Q: Which surface of the target, a DUF4440 domain-containing protein from Bacillales, does this 63-residue minibinder cover?
Target sequence: MIEYEKIHLDAGNRRDKEKVLEILHPDFYEFGQSGTIITRQDLEQTELSPDNFSIRNYQVHRLSADSKLCTYQLENTSTNNLSNRSSLWVLHQNQWKLLFHQGTRAEQPADMP
Starting binder sequence: LLRRLTEKELAHFRRLYEAFKSYVPSSKVPPYLLKKMDRIEETGESSKEEYNELLRYIIRELQ

Predicted structure:
Amino acid sequence: MIEYEKIHLDAGNRRDKEKVLEILHPDFYEFGQSGTIITRQDLEQTELSPDNFSIRNYQVHRLSADSKLCTYQLENTSTNNLSNRSSLWVLHQNQWKLLFHQGTRAEQPADMP
Amino acid sequence: LLRRLTEKELAHFRRLYEAFKSYVPSSKVPPYLLKKMDRIEETGESSKEEYNELLRYIIRELQ
Repeated sequence: MIEYEKIHLDAGNRRDKEKVLEILHPDFYEFGQSGTIITRQDLEQTELSPDNFSIRNYQVHRLSADSKLCTYQLENTSTNNLSNRSSLWVLHQNQWKLLFHQGTRAEQPADMP
Repeated sequence: LLRRLTEKELAHFRRLYEAFKSYVPSSKVPPYLLKKMDRIEETGESSKEEYNELLRYIIRELQ
């Protein structure tokens, strides 16, 4: 699953977002770390920033044959932002699609002063 | 270059910019970007390039 997660975090894919949109479920939405609800339609209308991301502590929880909950810590090394992330992946038309994503800003001293 | 945004484009910009203002302290935003964002919110006019640049900046902070 981590290779699918990297698709929407890749700076090249974020610069030209076709591959990012391809891995999103038609009903995709996310709770951004700001608390803002961001939909697939919002991403279709918005250019993405091509930042450098580092994934840590990636965990995969198999919920069924067709669904997985993935959790990880995400560092944006371009901005020094840290967040906790969850991704709900579902099998849609024989392809893994991101149905739901959530970020929560992390400001714990262990990662930053 | 400068054009009137569609109703959909302006509603999209205003929604995300309002969330951005609530989340990001204005002191952390370059003043020239705040001026552009405020002008778009007020006038409903922008270039395609300016609109995309500012939304890219805004969404970066919100996601």

A: It covers the target's Gln33–Ser34 loop, the strand carrying Thr36 and Ile38, a helix with Asp42 and Gln45, and the loop from Thr46 to Asp51. The binder's first and third helices face this surface. All structures and binding effects here are computed, not measured in a laboratory.

Q: Does Q63D enhance affinity, reduce it, or leave it alone?

A: It reduces predicted affinity and is dropped. The binder's terminal Gln63 hydrogen-bonds to the target's Arg14 and Glu30. Aspartate forms a salt bridge with Arg14 but puts a negative charge beside Glu30 and loses contact with Ile38. A neutral amide probably suits this mixed-charge site better.

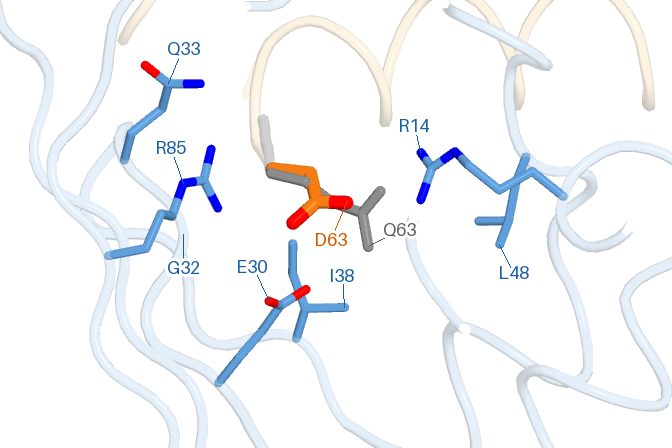
Q63D near the target's Arg14, Glu30 and Arg85, with the old side chain gray, the new one orange and target residues blue, as in all the close-ups. Each close-up shows one of several predicted models, with close polar atoms joined by dashes; a bond that most other predictions lack is treated as absent in the text.

Q: What would you expect from H12F?

A: Expect stronger binding, and this variant becomes the best design so far. In the binder's first helix, His12 lies against the target's Asp42 and Gln45 and hydrogen-bonds to Thr46. Phenylalanine keeps the first two contacts without that bond. Its larger ring may cover the patch better, though the contacts show no clear gain.

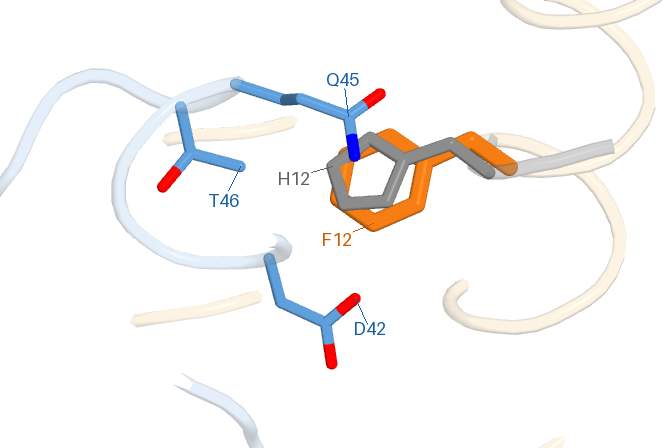
H12F beside the target's Asp42, Gln45 and Thr46.

Q: Give me a call on L55H/L62T: keep, cut, or indifferent?

A: Cut; predicted binding worsens sharply, and the binder cannot be placed reliably. In its third helix, Leu55 only grazes the target, while Leu62 rests against the target's Ser34 and Thr36 and makes backbone hydrogen bonds to Gln33 and Ser34. Either polar replacement could unsettle that helix.

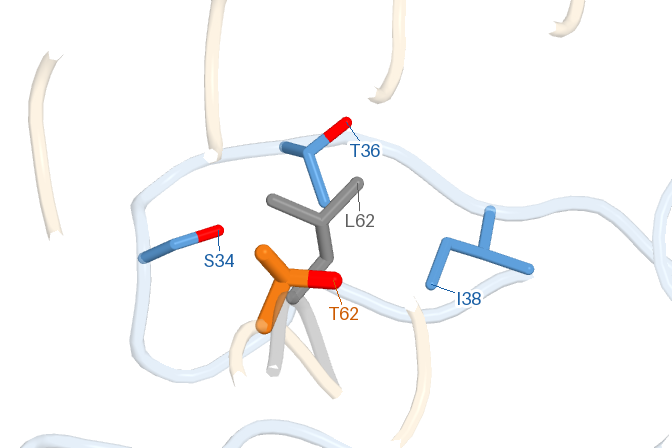
L62T with the target's Ser34, Thr36 and Ile38.

Q: How would you classify Y23G/K28R/N52D?

A: As affinity-reducing in the predictions, so it is discarded. Glycine removes the binder's Tyr23 ring from the target's Gln33 and Ser34. The binder's Arg28 gains a salt bridge to the target's Glu107 but stays near the positive Arg105. Its Asp52 brings negative charge to the target's Glu47, whose salt bridge with the binder's Arg56 disappears. The blame cannot be divided.

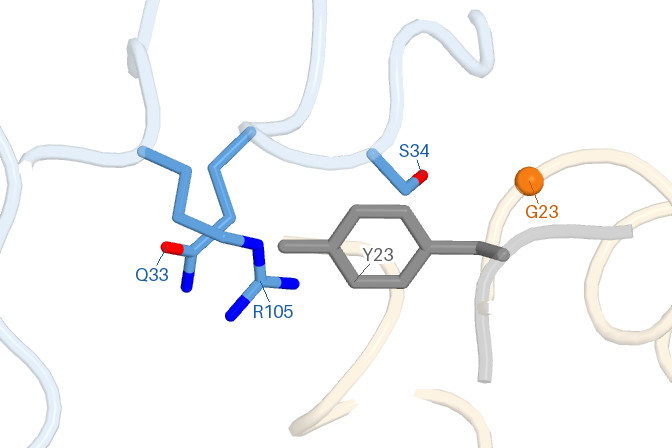
Y23G near the target's Gln33, Ser34 and Arg105.

Q: What should happen with L16F/E18G/K35R?

A: Binding is expected to strengthen, and all three swaps carry forward. The binder's Leu16 has no lasting hold on the target, whereas phenylalanine reaches the target's Thr36 and Asp42. The binder's Tyr23 also gains a hydrogen bond to the target's Arg105. Binder positions 18 and 35 make no consistent contact before or after, so the ring is the likeliest contributor, though it is not tested alone.

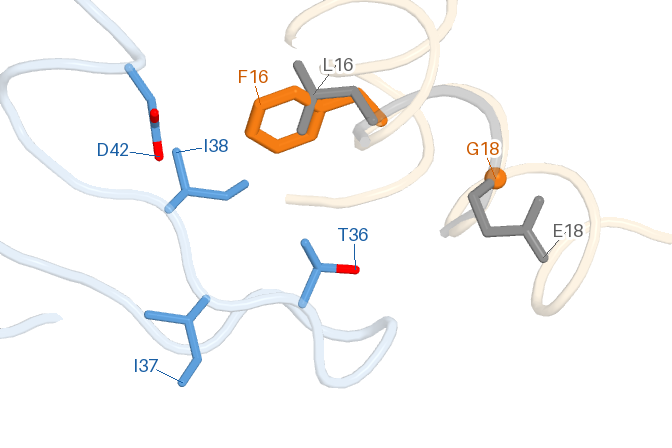
L16F and E18G with the target's Thr36, Ile38 and Asp42.

Q: Keep or cut E49K?

A: Indifferent; predicted binding is about flat, so Glu49 stays. Neither side chain at this third-helix position engages the target, which may be why reversing the charge matters little. The binder's Tyr23 loses its bond to the target's Arg105 at no evident cost.

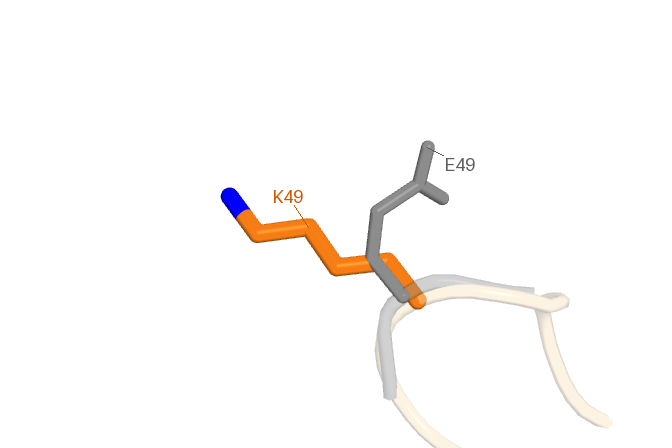
E49K, with no target residue close enough to draw.

Q: Where does Y23D/L55V fall?

A: It is predicted to reduce affinity and is set aside. At binder position 23, aspartate still touches the target's Ser34 but gives up tyrosine's contacts with Gln33 and Arg105. The binder's Val55, like the leucine, merely brushes the target's Thr46. Losing the ring is a plausible cause, but both variants that remove it carry other swaps.

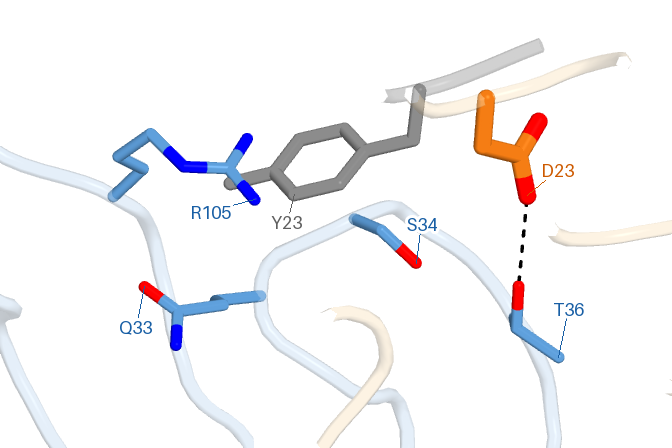
Y23D with the target's Gln33, Ser34 and Arg105.

Q: What would you expect of Q63Y?

A: Expect much weaker binding, so Gln63 stays. Tyrosine keeps the backbone bonds to the target's Gln33 and Arg85, but only leans on Glu30, without glutamine's hydrogen bonds to it and Arg14. As with aspartate, the likely problem is losing an amide that can both donate and accept hydrogen bonds.

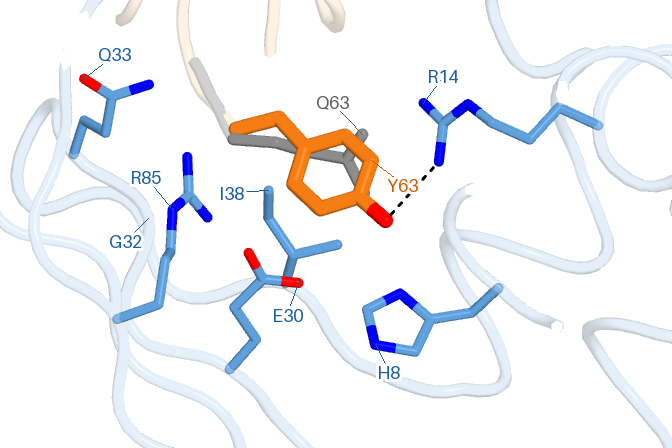
Q63Y among the target's Arg14, Glu30, Gln33 and Arg85.

Q: What is your call on R56H?

A: Cut; modelled binding falls steeply. From the binder's third helix, Arg56 stretches along the target's Glu47, Leu48 and Ser49 and forms a salt bridge with Glu47. Histidine, shorter and mostly uncharged, touches only Ser49.

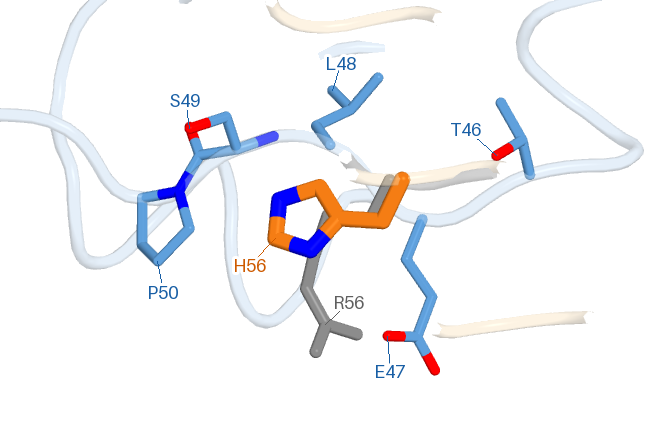
R56H beside the target's Glu47, Leu48 and Ser49.

Q: And how does R56N classify?

A: Strongly affinity-reducing, by prediction, so Arg56 remains. Asparagine touches the target's Glu47 and Ser49 and hydrogen-bonds to the Ser49 backbone, but loses Leu48 and the salt bridge. Both replacements suggest that this loop favors arginine's reach and positive charge.

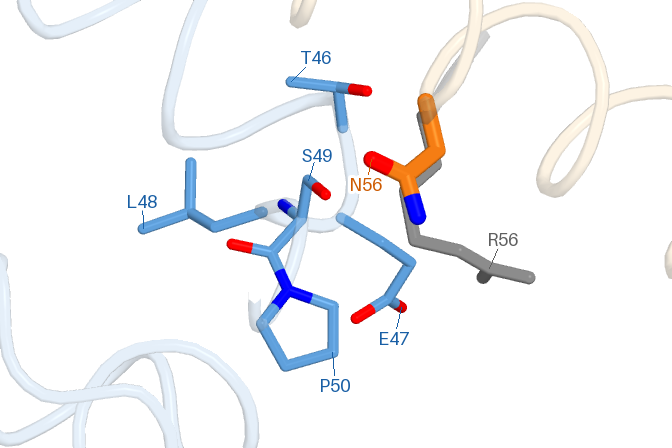
R56N with the target's Glu47, Leu48 and Ser49.

Q: What should L62E do?

A: Expect far weaker binding; the swap is dropped. In place of the binder's Leu62, glutamate adds contacts with the target's Gly32 and Ile38 and side-chain hydrogen bonds to Ser34 and Thr36. The extra contacts may mislead: tucking a carboxylate away from water with no positive partner probably costs more than those bonds repay.

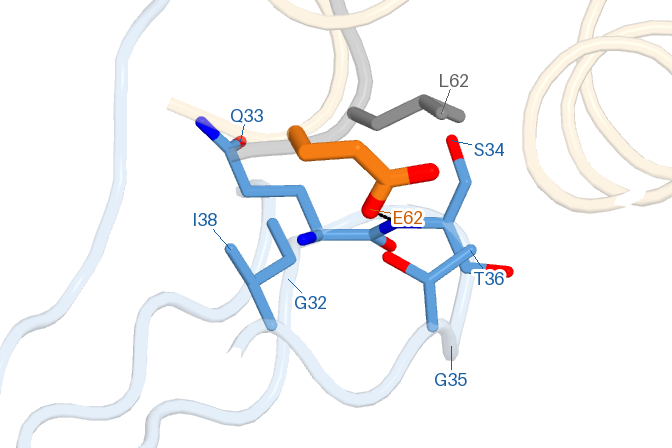
L62E among the target's Gly32, Gln33, Ser34, Thr36 and Ile38.

Q: Would you keep L55Y/R60L/L62Y?

A: No, cut it; predicted binding is far worse, with no dependable placement of the binder. Leucine cannot reproduce the salt bridge from the binder's Arg60 to the target's Asp51, and tyrosines at binder positions 55 and 62 add bulk. These are possible causes, but there are no trustworthy new contacts to check.

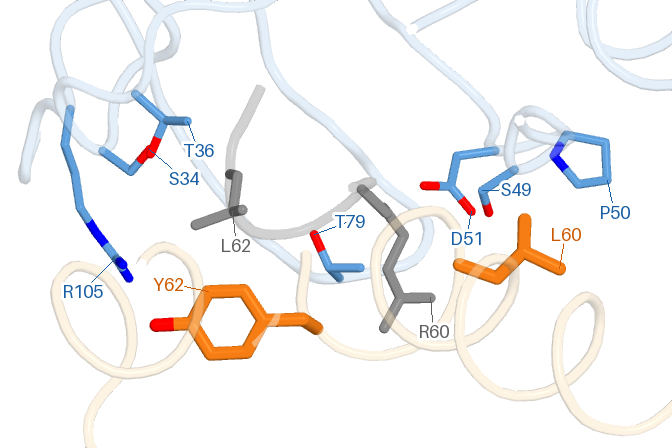
L62Y and R60L laid onto the earlier design's pose, near the target's Ser34, Thr36, Asp51 and Thr79.

Q: Which class fits L55M/R56L/L62Y?

A: Strongly affinity-reducing in the model, again with no reliable binding position, so it goes. The binder loses the Arg56 charge that pairs with the target's Glu47, which is costly in the single swaps. Its Tyr62 may also crowd the target's Ser34 loop, while the effect of its Met55 is unknown.

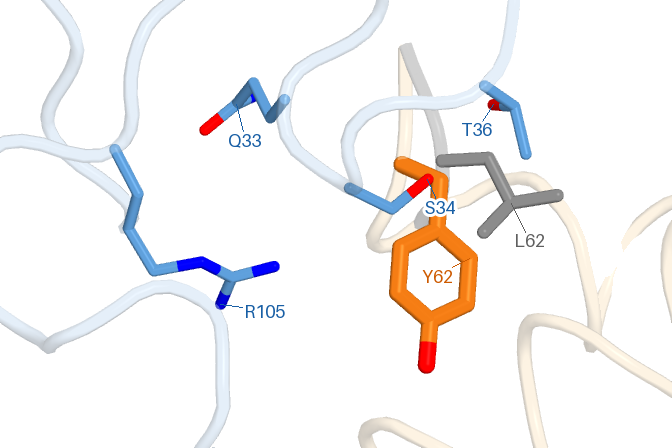
L62Y near the target's Gln33, Ser34 and Thr36.

Q: What would you expect from F12R?

A: Expect roughly unchanged binding, so the binder retains Phe12. Arginine still lies against the target's Gln45 and turns the Asp42 contact into a salt bridge. A ring is apparently not essential here: a large side chain may serve through either surface coverage or charge pairing.

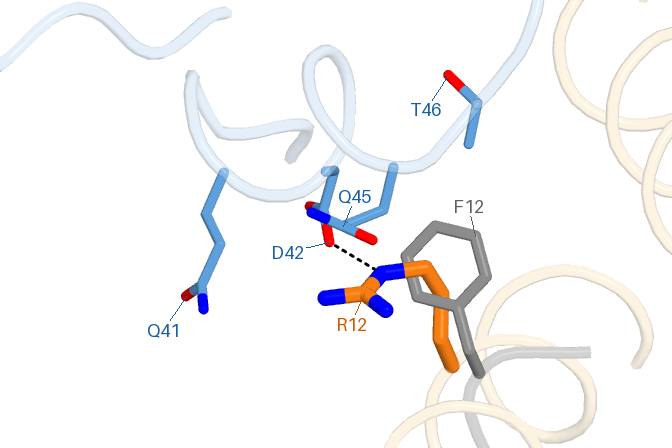
F12R beside the target's Asp42, Gln45 and Thr46.

Q: Keep, cut, or indifferent on F12H/F16L?

A: Cut; computed binding worsens greatly. Both binder positions return to their starting residues. His12 hydrogen-bonds to the target's Asp42 and Thr46, but Leu16 only skims Thr36 and loses Asp42. Since the binder's Gly18 and Arg35 are still present, this supports the two phenylalanines as a pair, without separating their shares.

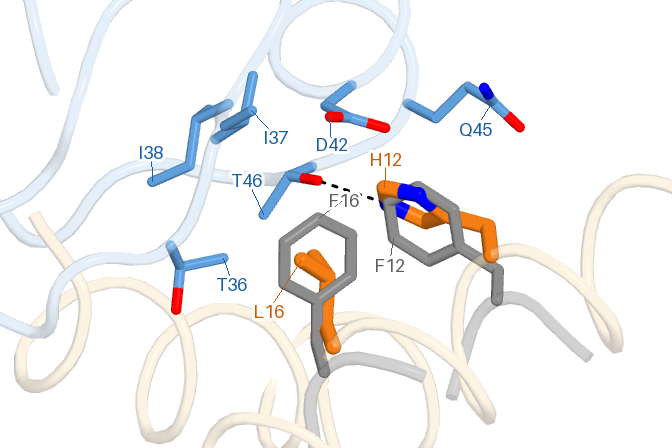
F12H and F16L with the target's Thr36, Asp42, Gln45 and Thr46.

Q: How would you class I59F/E61V?

A: As affinity-enhancing in the predictions, making it the best design so far. The binder's Ile59 just grazes the target's Thr46, while phenylalanine settles against Ile38, Leu43 and Thr46, a largely nonpolar patch. The binder's Arg60 regains a hydrogen bond to the target's Ser49. Binder position 61 stays marginal, near the target's Gln33, so Phe59 is the more likely contributor, though neither swap is isolated.

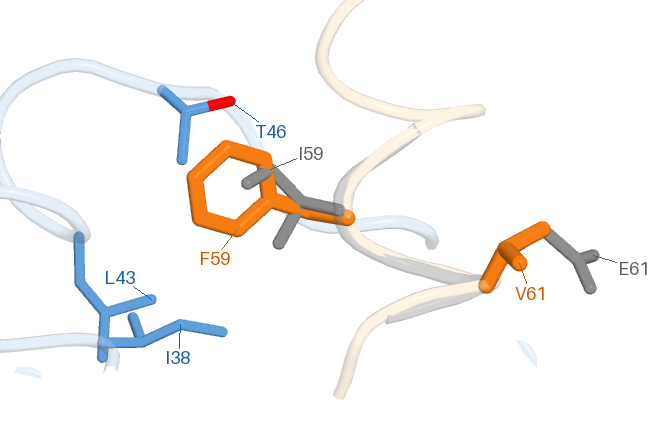
I59F and E61V with the target's Ile38, Leu43 and Thr46.

Q: What do you anticipate for L55F/R60H?

A: Expect much weaker binding, in a different orientation, so neither swap stays. The binder's Arg60 engages the target's Ser49, Asp51 and Thr79, whereas histidine finds no stable partner. The binder's Phe55 now meets the target's Tyr29, Phe31 and Phe100, away from the original site. Either the lost salt bridge or the new ring could drive the move.

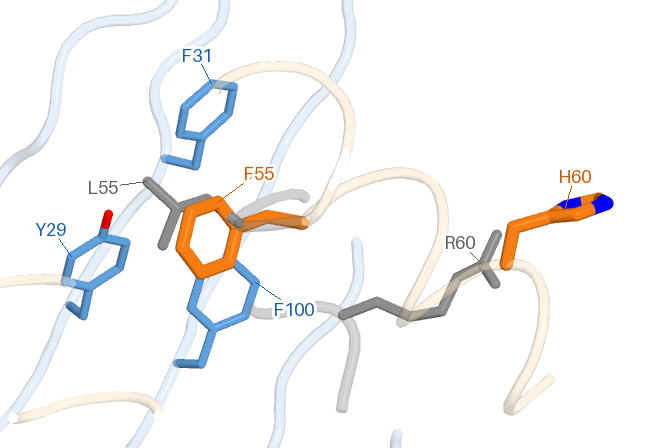
L55F and R60H, with the old binder laid onto the new pose, near the target's Tyr29, Phe31 and Phe100.

Q: And your call on K36I?

A: Cut; predicted binding worsens. Position 36, in the binder's second helix, makes no lasting target contact as either residue. The binder's Phe59 loses touch with the target's Leu43, perhaps through a shift in the helices, but the contacts do not really explain the result.

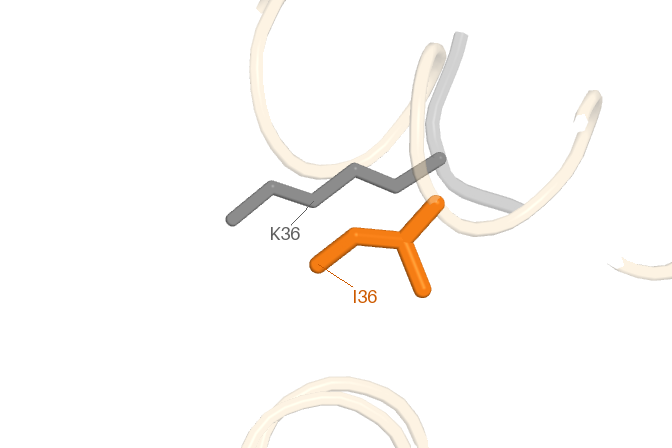
K36I, with no target residue near enough to show.

Q: Which design is best overall?

A: The one carrying H12F/L16F/E18G/K35R/I59F/E61V, predicted to bind far better than the start, with a confidently modelled interface.
Final binder sequence: LLRRLTEKELAFFRRFYGAFKSYVPSSKVPPYLLRKMDRIEETGESSKEEYNELLRYIFRVLQ

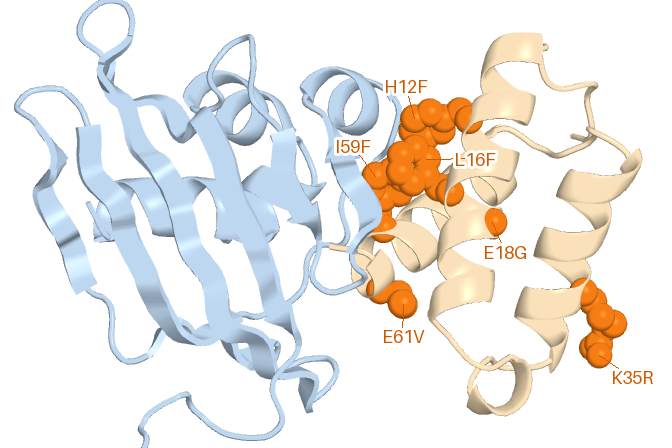
The whole final complex, with the target pale blue, the binder pale orange and side chains that differ from the start as orange spheres.

Q: So what does this target want from a binder?

A: The predictions favor large side chains over the middle of the site. That means binder Phe12, or about equally arginine, against the target's Asp42 and Gln45; Phe16 over Thr36 and Asp42; and Phe59 on Ile38, Leu43 and Thr46. The support for the last two comes from combined swaps.

Around them, the predictions favor matched charges, with binder Arg56 and Arg60 pairing with the target's Glu47 and Asp51. The binder's Arg15, never swapped, pairs with the target's Asp42. Beside the target's Ser34, they favor a nonpolar binder Leu62 and, less certainly, Tyr23. At the binder's tip, they favor Gln63 bridging the target's Arg14 and Glu30.

They disfavor shortening binder Arg56, placing acids at binder positions 62 or 63, and putting tyrosine at 63. Every variant altering binder Leu55 or Arg60 also has weaker predicted binding, though always alongside other swaps. Extra hydrogen bonds do not guarantee a predicted gain, and a position away from the interface is not automatically free to change.